User: I want to learn what makes a small binder better against its target, one change at a time. What are the two chains?

Model: The target is a NifU-like protein from Methylacidiphilum, involved in iron-sulfur cluster formation; this may be just one domain of it. The binder is an 89-residue minibinder made of three helices.

Target: MGVIPTGSSVREEGKVHNSPLTLTMDIQDLYQEIILDHSRHPRNFGKPEGEFREAEGSNPSCGDSVRVFVKIGFPHQLIEDVHFLGRGCAICMASASLMTEVVRQKKVEEIKTLIENFQAFLTGKEKRNAEIPEELFPLKGVRQFPARVKCALLPWHALEKIIP
Starting binder: QEELTEEEIDELFEAFEEVSRRLERFGNPEVDAYLRRFRRRLERFRRFYDRAGEGDEERLREQFRFLKREIRDIARFAERVERAIRRAQ

The predicted pose of the binder on its target:
């Protein structure tokens, strides 16, 4: 009396998609470190020398304020250089810092689309084919805190005032 | 010396690859995707370095400094993950 074993087991076994290892690794923890780093060590921080276009933004409710400085190059109307000054919560500061990194060398017309896509990203309403720079992904956690969406958008709204 | 050297760039890449290997052992898809994206950022930085001309040195140094900081953030994250796994055992 014999029992025939079912099938040969040559497949890759032992992959556990919900292992304790998977549950202890959360990308949001890394994103929080990146946010804190940008808030404490803001990129392109300071008032630049030379001829820059400038705009301000403030949010009296939470005390956030920023000034954004942009140099637009001709004839291609690229963002050649961008800086900011500001005070505020970590989200506002990190958003401004990241903004200066992702808008450099983009065409002014691309910036308007980027602002719209970023606002949709922060509220979870992005369109299927909308793109944002991957450098902004650490700000995805803002979705869980609707009151902080304004903080994240403040530097971008100031930038929008500068561009034609 | 103020100019960024090729040796410094190579050390930056080596530091990243070391921490990337530590994290990839755990097989987390979101972390692995982030590491692939960061590697592409490092590759873009090397291309910028390769084509950079007069006047680019300050920007190169600044980008290098901030990439190095992010690698330290990744390393700190890796340490926390490894510590948490050891405690769960």
């Amino acid at each position: 009396m014999g029992v025939i074993p079912t099938g040969s087991s040559v497949r890759e076994e032992g992959k556990v998609h919900n292992s304790p290892l998977t549950l202890t690794m959360d990308i949001q923890d890394l994103y929080q470190e990146i946010i804190l780093d940008h808030s404490r060590h803001p990129r392109n921080f300071g008032k630049p020398e030379g001829e820059f276009r400038e705009a301000e933004g403030s949010n009296p409710s939470c005390g956030d304020s920023v000034r954004v400085f942009v140099k637009i190059g001709f004839p291609h109307q690229l963002i050649e250089d961008v800086h900011f000054l500001g005070r505020g919560c970590a989200i506002c500061m990190a958003s401004a810092s990241l903004m200066t990194e992702v808008v450099r060398q983009k065409k002014v017309e691309e910036i308007k689309t980027l602002i719209e896509n970023f606002q949709a990203f922060l509220t979870g309403k992005e369109k299927r084919n909308a793109e944002i720079p991957e450098e902004l992904f650490p700000l995805k956690g803002v979705r869980q805190f609707p009151a902080r969406v304004k903080c994240a958008l403040l530097p971008w709204h100031a930038l929008e005032k500068i561009i034609p | 010396q103020e100019e960024l050297t090729e040796e410094e760039i190579d050390e930056l890449f080596e530091a990243f690859e070391e921490v990337s290997r530590r994290l990839e052992r755990f097989g987390n898809p979101e972390v692995d995707a982030y590491l692939r994206r960061f590697r592409r950022r490092l590759e873009r930085f090397r291309r910028f370095y390769d084509r950079a001309g007069e006047g680019d040195e300050e920007r190169l140094r600044e980008q290098f400094r901030f990439l190095k900081r992010e690698i330290r953030d990744i390393a700190r994250f890796a340490e926390r993950v490894e510590r948490a796994i050891r405690r769960a055992q």

User: Where does the binder sit, and how solid is that picture?

Model: It covers a mostly helical patch of the target. The greasy part is M25, I27, L30 and I34; around it lie acidic residues D29, E33, D37, E134 and E135, with basic R43 and R104 nearby. Binder helices 2 and 3 make most of the contacts. All of this is computed: the structures and every effect on binding come from a prediction model, not from a laboratory test.

User: Take R59 on helix 3. Is the predicted binding lower or higher after R59Y?

Model: Lower, the model says. R59 sits near the target's R104, two positive charges close together. Y59 removes that clash of charges and rests against R104, yet the mutant still loses. Elsewhere, E70 lets go of the target's I34 and D73 of E33, which may be part of the cost. The local contact alone doesn't explain the result, and the starting design stays the working design.

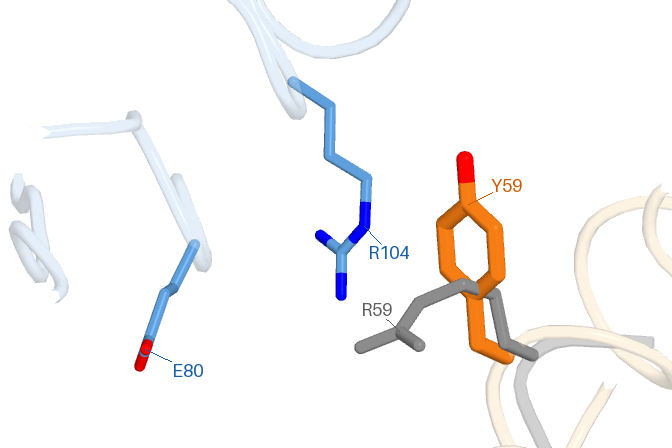
Close-up of R59Y, with the old side chain gray, the new one orange, and target residues E80 and R104 blue. These views use one predicted model apiece and draw its polar contacts as dashes; some don't hold up in repeat predictions, and the text doesn't count them.

User: Further along helix 3, F66 lies against the target's R43. Does F66N reduce the binder's predicted affinity?

Model: No, it is predicted to raise it. N66 still touches R43, but with a small polar side chain in place of a large aromatic one. That may suit a charged neighbor better. The gain comes despite losses: the binder's R41 drops its salt bridge to E135, and R69 its hydrogen bond to H41. F66N is carried forward, so the working design now has N66.

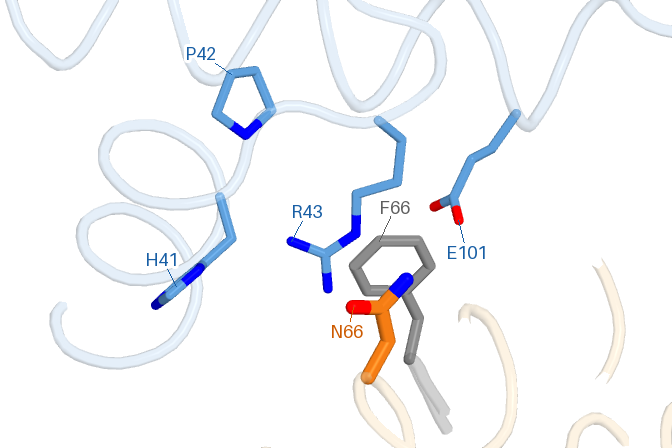
Close-up of F66N, showing target residues H41, P42, R43 and E101.

User: I'm planning to introduce I85L near the end of helix 3, where I85 touches the target's L21. What happens to binding?

Model: Predicted binding stays put. L85 loses steady contact with the target, and the pose shifts. The binder's I74 and A84 also come off L30 and T24, while R80 gains a salt bridge with E33. Isoleucine and leucine are equally greasy and similar in size, which may be why little changes overall. The mutation is not kept.

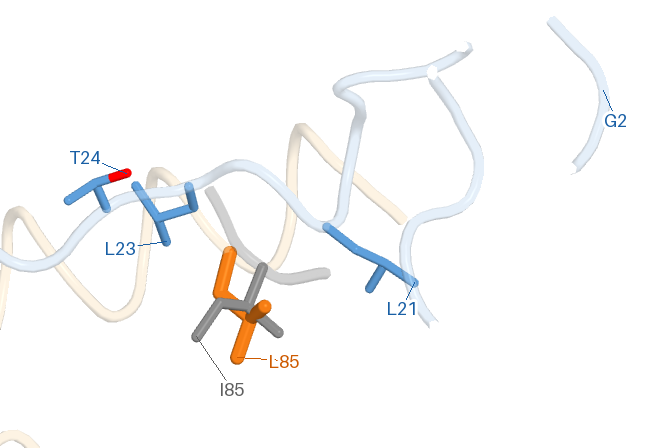
Close-up of I85L, showing target residues G2, L21, L23 and T24.

User: On helix 1, F26 packs against the target's M25. Is predicted binding lower or higher after F26V?

Model: Neither; the mutant comes out essentially the same. V26 is smaller but still nonpolar, and it keeps the contact with M25. That probably accounts for the tolerance. The working design keeps F26.

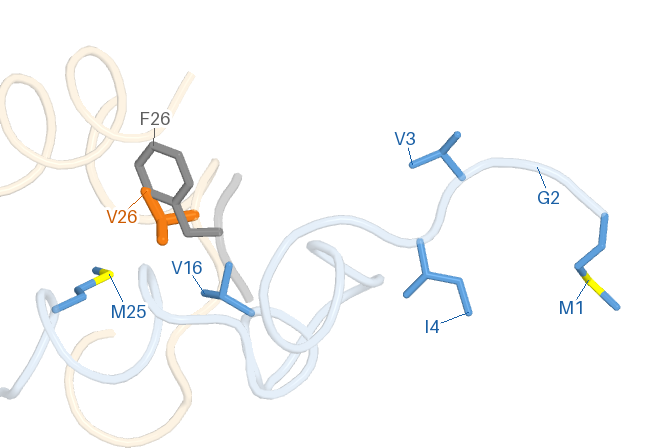
Close-up of F26V, showing target residues M1, G2, V3, I4, V16 and M25.

User: Q89 is the last residue, in a loop, with no steady contact to the target. Does Q89I reduce the predicted affinity?

Model: Yes, it is predicted to reduce it. I89 finds no steady contact either, so the residue itself doesn't explain the drop. The changes are elsewhere: the pose shifts, R69 loses its salt bridge with the target's D37, I74 leaves L30, and the binder's D73 ends up near D37, negative beside negative. Q89 stays.

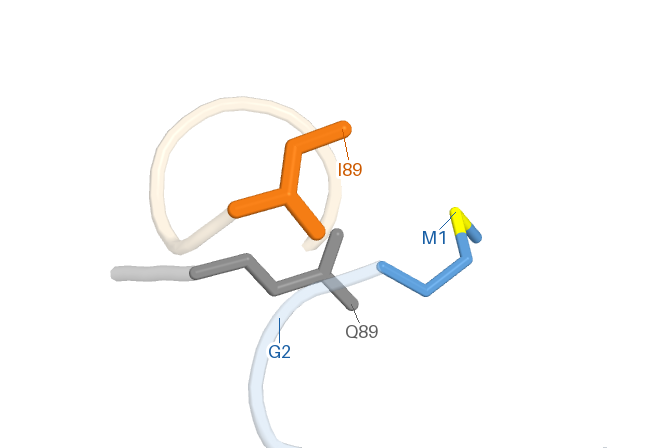
Close-up of Q89I, showing target residues M1 and G2.

User: I'm planning to introduce A33S on helix 2, at another position without steady target contact. What happens to binding?

Model: It is expected to hold steady. S33 touches the target no more than A33 does, and the swap is small, so a small effect is unsurprising. A84 loses its contact with T24 and D73 moves near D37, with no clear penalty. The working design is unchanged.

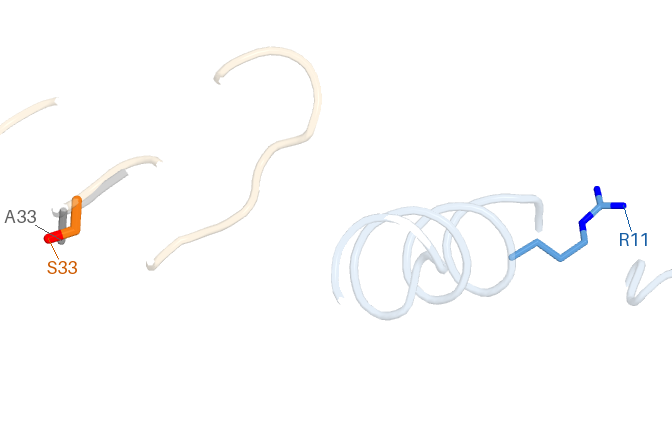
Close-up of A33S, showing target residue R11.

User: E70 on helix 3 lies against the target's I34. With E70D the charge stays and the side chain gets shorter. Is predicted binding lower or higher?

Model: Much lower. D70 gives up I34 and instead pairs with H38 and R43, in a shifted pose that also puts it near the target's E101, a like charge. Meanwhile N28 and V31 both lose M25. New polar contacts don't seem to make up for a binding mode that has moved off part of the greasy patch. E70 is retained.

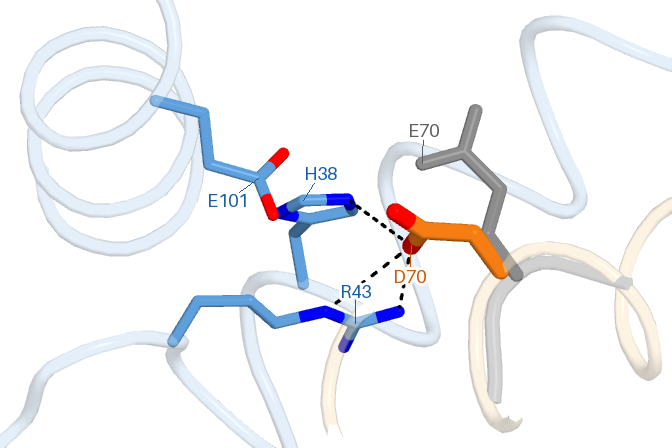
Close-up of E70D, with the old binder laid onto the new pose and target residues H38, R43 and E101 shown.

User: Y34 on helix 2 touches I27, L30 and I34 of the target at once. Does Y34K reduce the predicted affinity?

Model: Yes, and by a large margin in the model. With K34 the prediction no longer settles on a trustworthy placement of the binder, so there are no new contacts to read. A likely reason is that a charged, flexible lysine is a poor replacement for an aromatic ring among three nonpolar side chains. The working design keeps Y34.

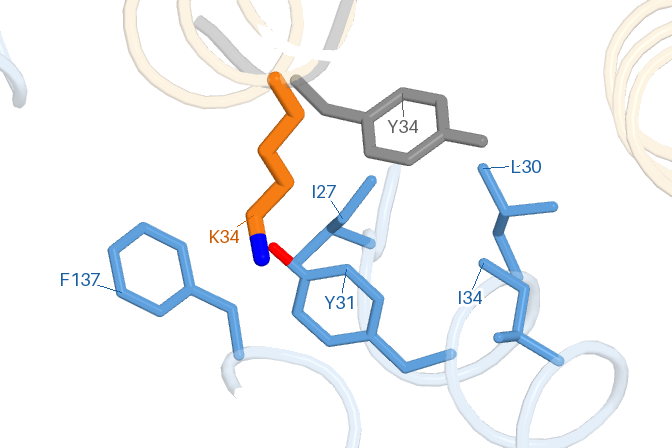
Close-up of Y34K, with the mutant laid onto the earlier design's pose and target residues I27, L30, Y31, I34 and F137 shown.

User: I'm planning to introduce R80K on helix 3. In the working design R80 only grazes the target's D29. What happens to binding?

Model: Computed binding barely moves. K80 forms a salt bridge with E33, and in a slightly different pose R41 regains contacts with E134 and E135, while A84 loses T24. Both side chains are positive and face an acidic stretch, so the likeness in charge may explain the likeness in outcome. R80 remains.

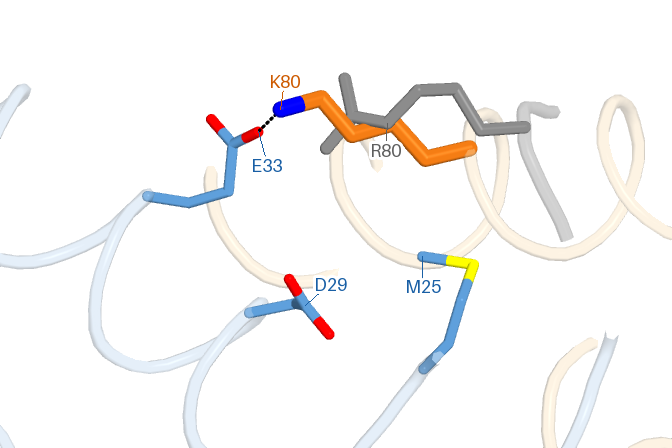
Close-up of R80K, showing target residues M25, D29 and E33.

User: A88, at the end of helix 3, rests on the target's P20. Is predicted binding lower or higher after A88V?

Model: Lower. V88 leaves P20 and only grazes T24, and I74 loses L30. R41 and N66 pick up polar contacts with E135 and E101, but these don't rescue the mutant. The bulkier valine may simply fit less well here. A88 stays in place.

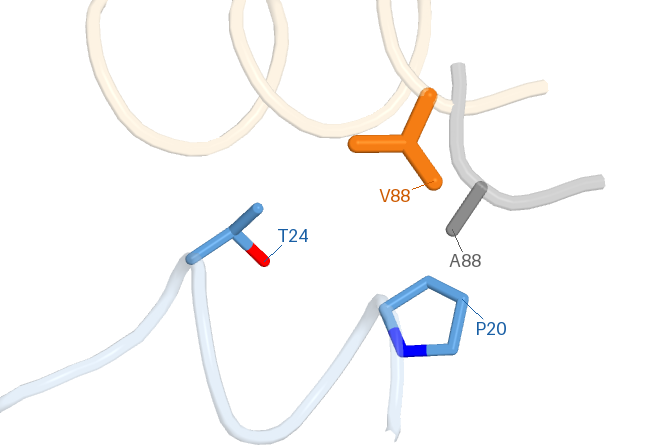
Close-up of A88V, showing target residues P20 and T24.

User: R69 on helix 3 has a salt bridge with the target's D37 and lies against H41, though R43 is close too. Does R69L reduce the predicted affinity?

Model: Yes, it is predicted to reduce it. L69 keeps H41 but cannot pair with D37, and the binder's D73 now sits beside that same acid. Losing the positive charge probably matters more than escaping R43. R40 and I74 also lose their contacts with E134 and L30. The working design keeps R69.

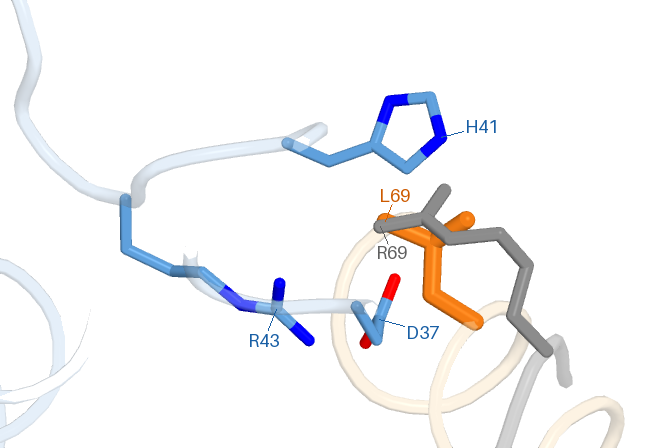
Close-up of R69L, showing target residues D37, H41 and R43.

User: Perhaps a larger, aromatic side chain does better there. I'm planning to introduce R69F. What happens to binding?

Model: Predicted binding falls sharply. F69 packs on both H41 and R43, but the salt bridge with D37 is gone here as well, D73 again lies near D37, and the pose shifts. As with leucine, extra nonpolar contact doesn't appear to replace a positive charge facing D37. R69 is kept.

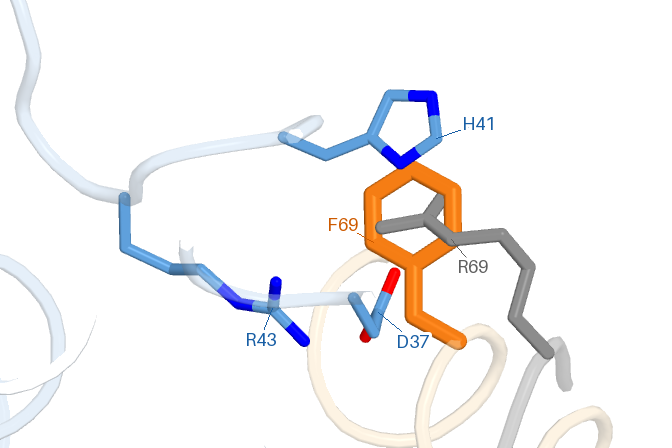
Close-up of R69F, showing target residues D37, H41 and R43.

User: F77, in the middle of helix 3, packs on D26, D29 and L30 of the target. With acids around, arginine sounds plausible. Is predicted binding lower or higher after F77R?

Model: Far lower. R77 does gain a salt bridge with E33 and still touches M25 and D29, but it loses L30. The pose shifts, with N28 leaving M25 and E70 leaving I34. The new charge pair seems a poor trade for a large aromatic side chain beside the greasy patch. F77 stays.

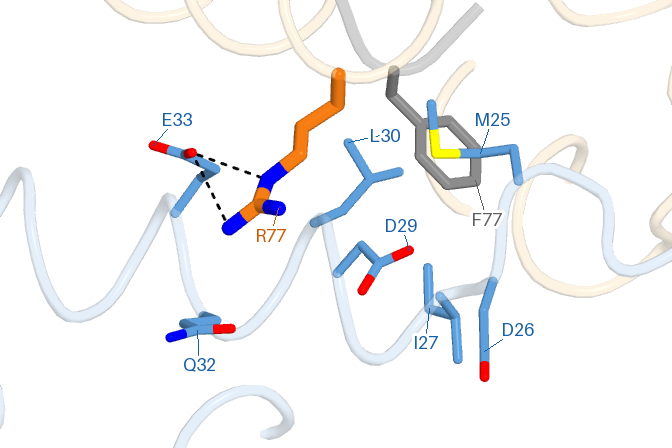
Close-up of F77R, showing target residues M25, D26, I27, D29, L30, Q32 and E33.

User: D73, also on helix 3, sits against the target's E33, negative next to negative. Does D73L reduce the predicted affinity?

Model: No, the model has it rising. L73 packs on E33, I34 and D37, where D73 touched only E33. Two things plausibly help: a repulsive charge is gone, and a nonpolar side chain now meets I34. D73L is carried forward, joining N66 in the working design.

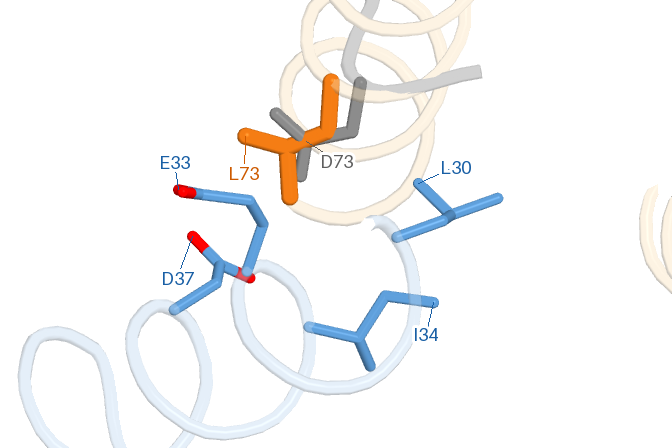
Close-up of D73L, showing target residues L30, E33, I34 and D37.

User: With L73 in place, I'm planning to introduce E30W on helix 2, where E30 packs on the target's I27. What happens to binding?

Model: It is predicted to stay about where it was. W30 packs on I27 just as E30 does, and its much larger ring system gains no other steady contact, which fits the flat result. E30 is kept.

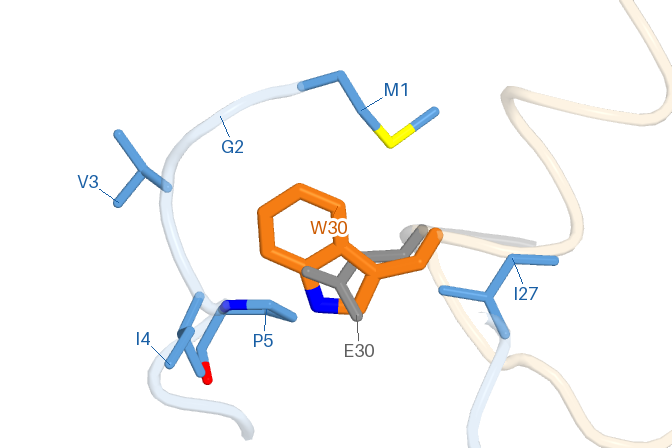
Close-up of E30W, showing target residues M1, G2, V3, I4, P5 and I27.

User: So which design comes out best?

Model: The one carrying F66N and D73L together. It is predicted to bind far better than the starting design.

Best design: QEELTEEEIDELFEAFEEVSRRLERFGNPEVDAYLRRFRRRLERFRRFYDRAGEGDEERLREQFRNLKREIRLIARFAERVERAIRRAQ

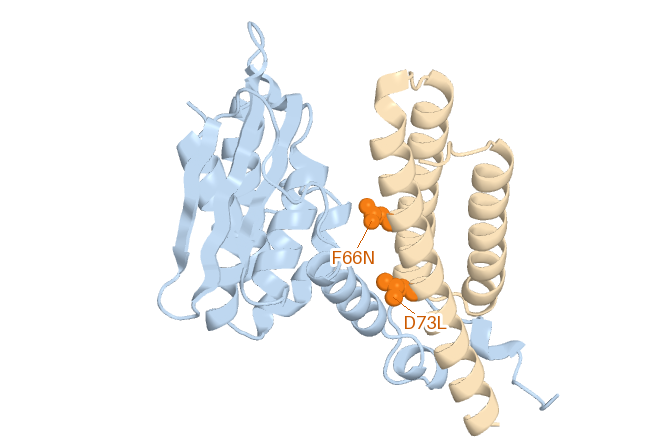
The whole final complex, with the target pale blue, the binder pale orange, and the side chains that differ from the start shown as orange spheres.

User: What does this target want from a binder, then?

Model: The predictions favor an aromatic, largely nonpolar core with charges placed to match. Y34 and F77 cover the patch around I27, L30 and I34, and putting a positive side chain at either position costs a great deal. Position 73 prefers leucine to aspartate, since E33 and D37 are close by.

Position 69 wants a positive charge for D37; neither leucine nor phenylalanine makes up for it. R37, R40 and R44 face the acidic E134 and E135 in the same spirit, though no mutation tests them directly. Position 66, beside R43, does better with asparagine than with phenylalanine. At 70, glutamate is strongly preferred to the shorter aspartate.

Some places are forgiving: 26, 30, 33, 80 and 85 each accept the one swap tried. Others are less so for reasons the contacts leave unclear, such as R59Y and Q89I. What to avoid is acid facing E33 or D37, and giving up greasy contact for a new salt bridge. Whether the best design truly binds remains unknown until someone measures it.